Side-chain swaps in an antibody Fv against a HIT domain-containing protein

The target, a HIT domain-containing protein from the Microgenomates group: MKDCIFCKIVSGDISSYKVYEDKDFLSFLDIRPLTKGNCLVIPKKHYSWTYDVPSFGKYFEVAKKVGLAAQKTFKSDWICFLTLGLEVPHAHIRVIPRYKNDLHEAVINLNRIENFSEKQMINFAKKISQIIN

The starting Fv: VH: DVQLQESGPSLVKPSQTLSLTCSVTGDAMDYGLWSWIRKFPGNRLEYMGYVNYKGSTYYNPSLKSRISITRDTSKNQYYLDLNSVTTEDTATYYCANTQFGYWGQGTLVTVSA VL: DIVLTQSPATLSVTPGNSVSLSCRASQSVYYLLHWYQQKSHESPRLLIKAGVLRESGIPSRFSGSGSGTDFTLSINSVETEDFGMYFCQQYFSKPRTFGGGTKLEIK

The two are predicted to dock like this:
């Protein structure tokens, strides 16, 4: 999709902090992360919604793998998965490591964005990727 | 830490090819878009093109077929070739990854007979 | 090409006062816009990522806001070291483009 941010990330036209890639799926750190280790998991083909993805079960298995790797890397207390996706019409699963006292409480606050340096983000992606492989 | 450094001639004659090298430190070339940008007299910036981490290139249509960007990942370098230069190509040339805010120091290239 | 129009072209300010710089895109770039500072004889310095996120090492007096087509860089209580050129840059669409710049100068 020519005007889709995530399609451009898949093609390499927009840079990303990649953590996982296979034939059908790509995962990378969210550049507006809600928590440390917050990743997105997307299909490489353009589908508007997560439920449009033909291999829906495999898609969530990839999200689980990414989430468990982020949890191990950062010692998070649990993982949330979220599929809102209203701003970008390309299927994406938000993989959100949760920490006690991360101030999201019982409801994820989408306006509470963490800010990490470029060096931190590169390092986070490398560490998560190493656990997955 | 990621550092970028341009090298190449500061003076090029009209109709010749301008060739520049960008040396990148660290393992950063595994990610991102490795770009050439130029700044004209009068502070106008032009994004010339990039080579990405997969080896794919993009060139600004304003440069048509005059531009070529290549890389050598074993040397951690990427290159600009700009053919058939004119005095209008006089500018400060930067190698950069602008999405991550990495820039070289810039090199002034003057095109003059 | 997405045209980024920065205004004003020149902004004269007394240190200690606050200013806002505008960047307007000819079409939506979502949040894929960076703000750069460039002082004389220096390379551009990334200030604000993705419209709103302050880059590491950038003083808290700098902030960014907006999305889509309208973006603002705010500098609260301008300091003498802040004078120079400010550019916005979109990385949503090819070719990537820069705004024409705002020169921040001492009044």
């Amino acid at each position: 999709m020519k005007d889709c941010i995530f399609c451009k990330i898949v093609s390499g036209d927009i840079s990303s902090y990649k953590v996982y890639e296979d034939k059908d799926f790509l995962s990378f750190l969210d550049i507006r992360p809600l928590t440390k280790g917050n990743c997105l998991v997307i299909p490489k083909k353009h589908y508007s919604w997560t439920y449009d993805v033909p291999s829906f079960g495999k898609y969530f298995e990839v999200a689980k793998k990414v989430g468990l790797a982020a949890q191990k890397t950062f010692k998070s207390d649990w993982i949330c998965f979220l599929t809102l996706g209203l701003e970008v019409p390309h299927a994406h699963i938000r993989v959100i490591p949760r920490y006690k006292n991360d101030l999201h409480e019982a409801v994820i606050n989408l306006n509470r964005i963490e800010n990490f340096s470029e060096k931190q983000m590169i390092n986070f992606a490398k560490k998560i990727s190493q656990i997955i492989n | 830490d990621v550092q970028l450094q341009e090298s190449g001639p500061s003076l090029v004659k009209p109709s010749q090819t301008l060739s520049l090298t960008c040396s990148v430190t660290g393992d950063a070339m595994d990610y991102g878009l490795w770009s050439w940008i130029r700044k004209f007299p009068g502070n106008r910036l032009e994004y010339m093109g990039y080579v990405n981490y997969k080896g794919s290139t993009y060139y600004n249509p304003s440069l048509k077929s005059r531009i070529s960007i290549t890389r050598d990942t074993s040397k951690n370098q990427y290159y600009l070739d700009l053919n058939s230069v004119t005095t209008e190509d006089t500018a400060t040339y930067y190698c950069a990854n602008t999405q991550f805010g990495y820039w070289g120091q810039g090199t002034l290239v003057t095109v003059s007979a | 090409d997405i045209v980024l129009t920065q205004s004003p072209a020149t902004l004269s300010v007394t240190p200690g006062n606050s200013v806002s710089l505008s960047c307007r895109a000819s079409q939506s770039v979502y949040y894929l816009l960076h703000w750069y500072q460039q002082k004389s004889h220096e390379s551009p310095r990334l200030l604000i990522k993705a419209g709103v996120l302050r880059e590491s090492g950038i003083p808290s007096r700098f902030s960014g806001s907006g999305s889509g087509t309208d973006f603002t860089l705010s500098i609260n209580s301008v300091e003498t070291e802040d004078f120079g050129m400010y550019f916005c840059q979109q990385y949503f669409s090819k070719p990537r483009t820069f705004g024409g710049g705002t020169k921040l100068e001492i009044k």

The site centers on a target loop running from Gly12 to Lys18, whose Asp13 and Ser15 draw hydrogen bonds from the antibody. VL also meets target Ile5, Ile31, Arg32 and Asn115, while VH reaches helical Glu118. Numbering is sequential along each chain. All structures and effects on binding are computed estimates, untested by experiment.

1. What happens when VH L33P and VL Y31F are made together? The pair is predicted to be tolerated, and the starting design remains the current lead. In CDR-H1, proline gives up leucine's packing on target Asp13 and backbone hydrogen bond to Ser15, but VH Gly32 picks up a bond to that serine. In CDR-L1, phenylalanine rests against target Ile31 and Arg32 as tyrosine does, suggesting that the hydroxyl is dispensable.

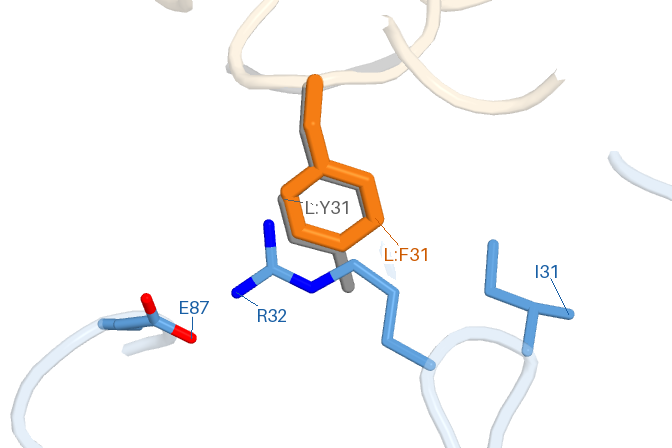
VL Y31F, with the old side chain in gray, the new one in orange, and target Ile31, Arg32 and Glu87 in blue. Here and below, any dashes link polar atoms that lie close in one sampled model; a bond that most other predictions lack is treated as absent in the text.

2. How does VL Y31I fare? It comes out behind the current lead in the prediction and is dropped. Isoleucine still touches target Ile31 and Arg32, so the contacts alone do not explain the loss. A flat ring may cover the arginine better than a short, branched side chain can.

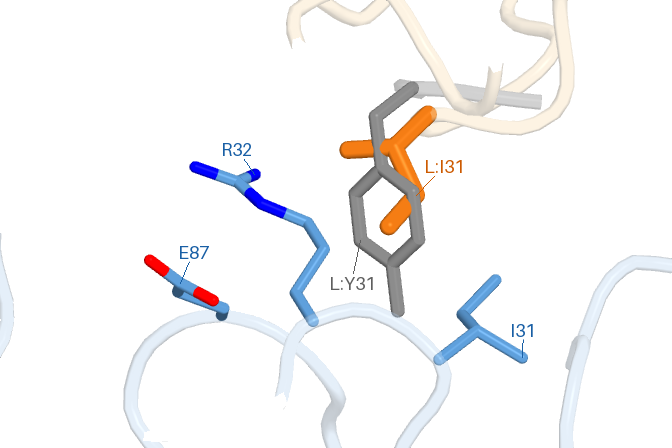
VL Y31I beside target Ile31, Arg32 and Glu87.

3. What does VL L32V do, one position along CDR-L1? This swap is predicted to destabilize the complex, so leucine stays. Both side chains meet target Ile5, and VL Tyr31 now joins in, but VH Leu33 and Lys54 lose their hydrogen bonds to target Ser15 and Val10. The shorter valine may shift how the whole Fv sits.

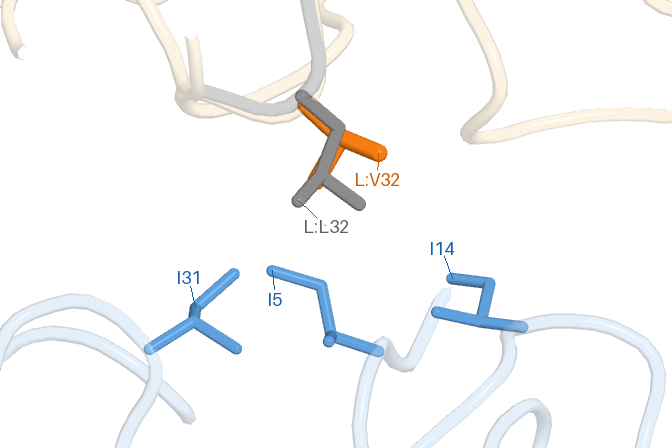
VL L32V with target Ile5, Ile14 and Ile31.

4. Does a polar side chain, VL Y31Q, suit CDR-L1? The swap is predicted to be damaging and is not kept. Glutamine hydrogen-bonds to target Arg32 and still lies against it, but loses tyrosine's contact with target Ile31. The new bond apparently does not repay the lost ring.

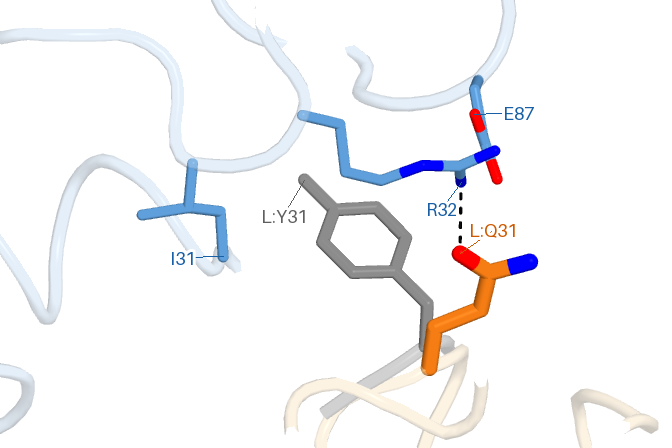
VL Y31Q facing target Ile31, Arg32 and Glu87.

5. What comes of VH Y53N in CDR-H2? The candidate comes out level in the prediction, leaving the current lead in place. Tyrosine only grazes target Ile9, Gly12 and Lys18, and asparagine makes no lasting contact, which suggests a peripheral position. Next door, VH Lys54 loses its bond to target Val10 and sits near the like-charged Lys18, while VL Ala50 gains contact with target Arg32.

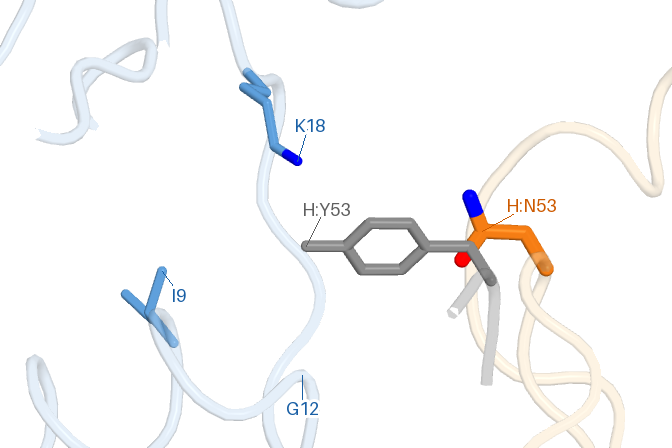
VH Y53N near target Ile9, Gly12 and Lys18.

6. What if VL Y31Q is paired with VH G32S? Together they are predicted to be tolerated, though neither is carried forward. Serine, like glycine, only brushes target Ser15, and glutamine trades tyrosine's packing for a hydrogen bond to target Arg32. New contacts from VH Tyr31, Tyr50 and Asn52 to target Lys18, Asp13 and Ser11, respectively, may offset the cost that glutamine carries alone.

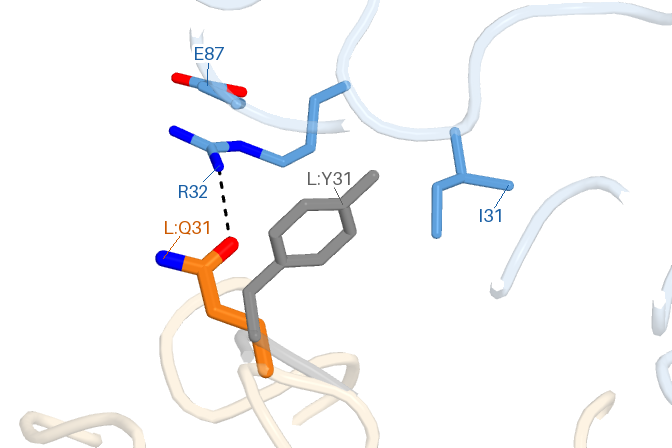
VL Y31Q alongside target Ile31, Arg32 and Glu87.

7. How does CDR-H3 take a charge, with VH F100R? The swap is predicted to stabilize the complex, and this candidate becomes the current lead. Phenylalanine lies against target Ser15, Tyr17 and Glu118, whereas arginine packs along Glu118 and forms a salt bridge with it. Pairing that acid probably outweighs the lost ring contacts, as well as the loss of VH Leu33's backbone bond to target Ser15.

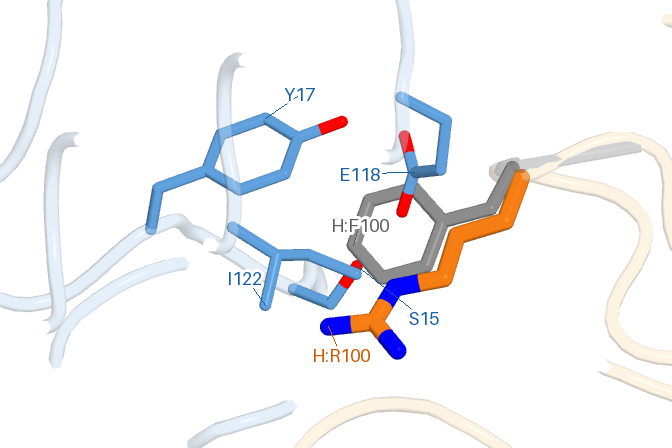
VH F100R among target Ser15, Tyr17, Glu118 and Ile122.

8. What is the effect of VL P95L in CDR-L3? It comes out ahead in the prediction and joins VH F100R in the current lead. Neither proline nor leucine holds any contact with the target, so the effect is presumably indirect, perhaps through a freer loop. Elsewhere, VH Tyr50 settles against target Asp13, VH Asn52 bonds to the backbone of target Ser11, and VH Asp1 pairs with target Lys119.

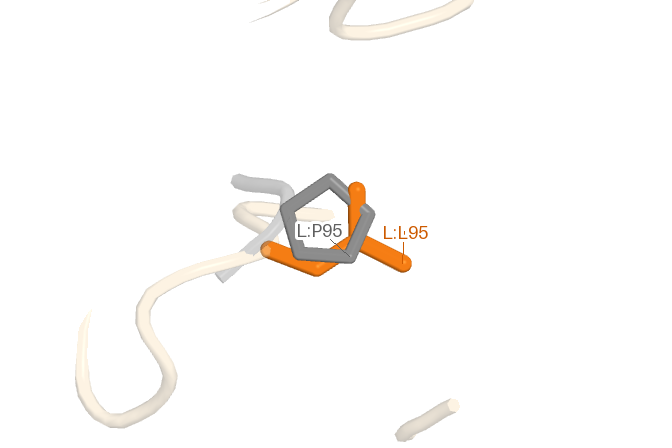
VL P95L, with no target residue close enough to be drawn.

9. Where do VH G32F and the framework swap VL K49Y leave the design? They are predicted to be severely damaging, and both are dropped. Where glycine only skims target Ser15, phenylalanine presses on Ser15, Tyr17, Glu118 and Ile122, while VH Leu33 loses its packing on target Asp13 and Ile14. Tyrosine replaces lysine's bond to the target Phe116 backbone with one to Asn115. The bulky phenylalanine may displace CDR-H1, but either swap could be responsible.

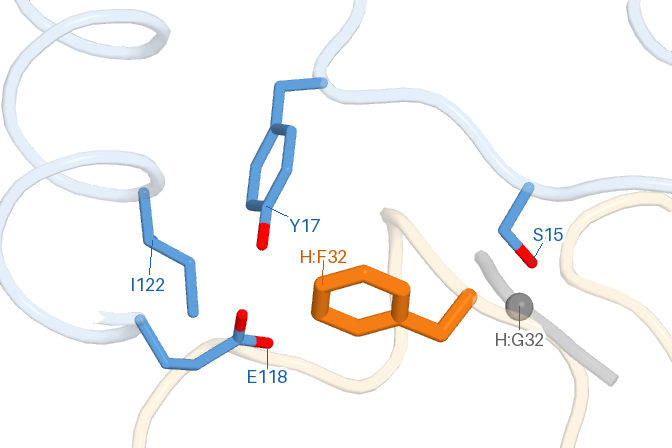
VH G32F with target Ser15, Tyr17, Glu118 and Ile122.

10. How about VH L33F with VL Y31S? This candidate falls far behind in the prediction, so the current lead stands. Phenylalanine keeps leucine's contacts with target Asp13 and Ser15 but not Ile14, and serine keeps target Arg32 but not Ile31. VH Tyr50 also lets go of target Asp13, and VH Asn52 of Ser11. Crowding at the central loop and the missing VL ring are both plausible causes that this pair cannot separate.

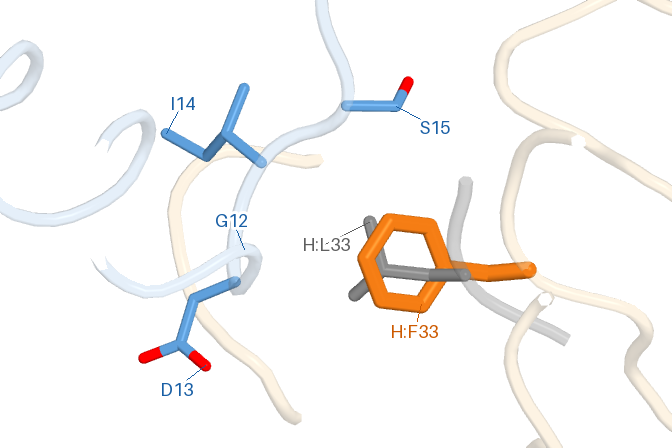
VH L33F beside target Gly12, Asp13, Ile14 and Ser15.

11. What does VH L33Q do on its own? It is predicted to destabilize the complex greatly and is discarded. Glutamine exchanges leucine's packing for hydrogen bonds to target Ser15 and the backbone of Gly12 and Asp13. Meanwhile VH Asn52 loses its bonds to target Ser11 and Gly12, and VH Tyr50 its packing on Asp13. Since proline is tolerated here in candidate 1 with little contact, disturbing these neighbors may matter more than losing leucine's own packing.

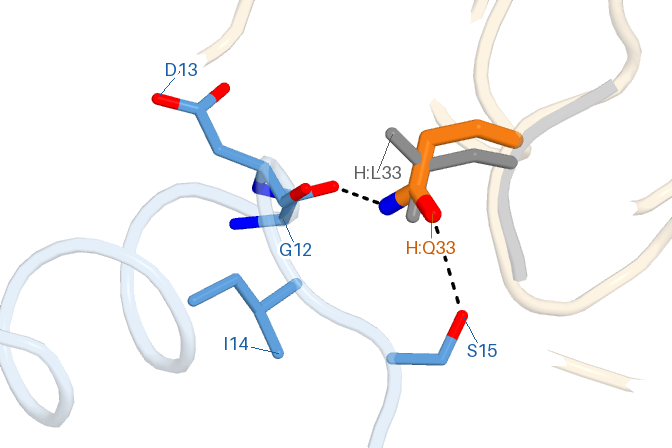
VH L33Q next to target Gly12, Asp13, Ile14 and Ser15.

12. Does adding a methyl group through VH G32A change anything? The prediction is essentially unchanged, and the current lead keeps glycine. Both residues scarcely reach target Ser15. VH Tyr31 gains contact with target Lys18 while VH Leu33 slips off target Ile14 and Ser15, changes that may cancel.

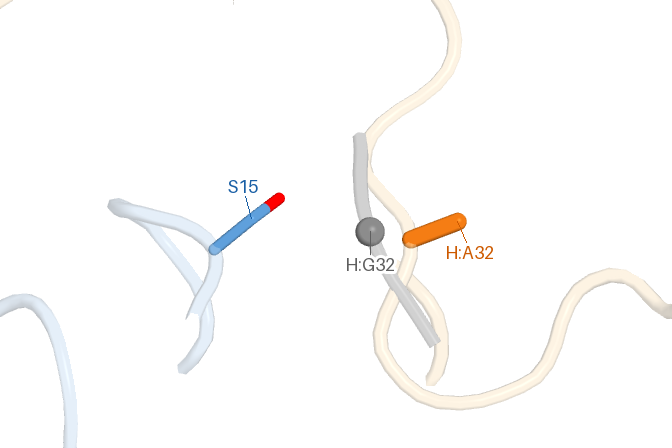
VH G32A near target Ser15.

13. What follows from combining VL Y30M and VL V52I? The pair is predicted to be advantageous, and both enter the current lead. In CDR-L1, flexible methionine retains tyrosine's contacts with target Ile5 and Glu87 and adds Val88. In CDR-L2, isoleucine reaches target Arg32, which the shorter valine does not steadily touch. Broader nonpolar packing is the likely reason, though neither swap can be credited alone.

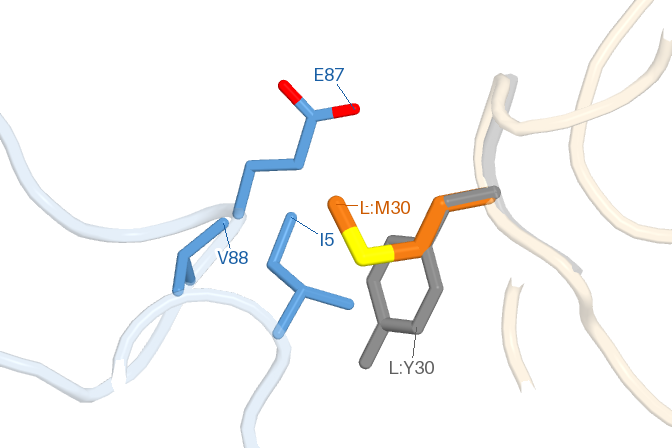
VL Y30M with target Ile5, Glu87 and Val88.

14. How does CDR-H3 respond to VH Q99P? The candidate comes out behind in the prediction, and glutamine stays. Proline still touches target Ser15 but cannot supply glutamine's hydrogen bond to its backbone. VH Arg100 also loses its bond to target Ser16 and its packing on Tyr17, and VH Tyr102 its bond to Glu118. The rigid ring probably reshapes the loop, beyond what new packing by VH Tyr31 can repay.

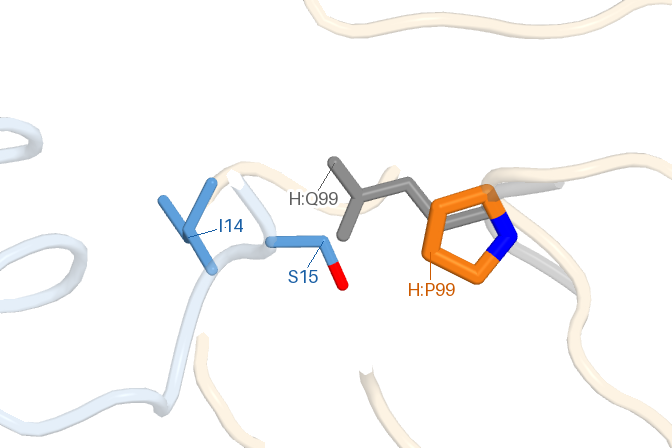
VH Q99P beside target Ile14 and Ser15.

The best design overall is candidate 13, which carries VH F100R and VL Y30M, V52I and P95L. It comes out far ahead of the start in the prediction, with a confidently modeled interface.

Its sequence: VH: DVQLQESGPSLVKPSQTLSLTCSVTGDAMDYGLWSWIRKFPGNRLEYMGYVNYKGSTYYNPSLKSRISITRDTSKNQYYLDLNSVTTEDTATYYCANTQRGYWGQGTLVTVSA VL: DIVLTQSPATLSVTPGNSVSLSCRASQSVMYLLHWYQQKSHESPRLLIKAGILRESGIPSRFSGSGSGTDFTLSINSVETEDFGMYFCQQYFSKLRTFGGGTKLEIK

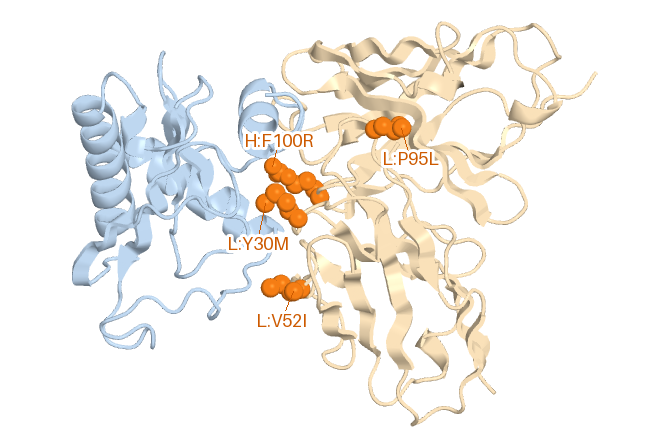
The whole final complex, with the target in pale blue, the binder in pale orange and the side chains that differ from the start as orange spheres.

The predictions favor a binder that preserves the polar network around the target's central loop. VH Tyr50 and VL Lys94 and Arg96 hold target Asp13, VH Asn52 bonds to target Ser11 and Gly12, and VH Gln99 bonds to target Ser15, with VH Leu33 packed alongside. They also favor a positive arginine at VH 100, opposite target Glu118.

On VL, the preferred side chains are an aromatic ring at 31 against target Ile31 and Arg32, leucine at 32 against target Ile5, and methionine at 30 together with isoleucine at 52. Leucine is favored at VL 95 despite making no direct contact.

The swaps to avoid are glutamine at VH 33, proline at VH 99, valine at VL 32 and removal of the ring at VL 31. Phenylalanine at VH 32 or 33 is also suspect, though each appears only in a pair. On this target, a new hydrogen bond or a larger contact is no predicted gain when it comes at the expense of the contacts around it.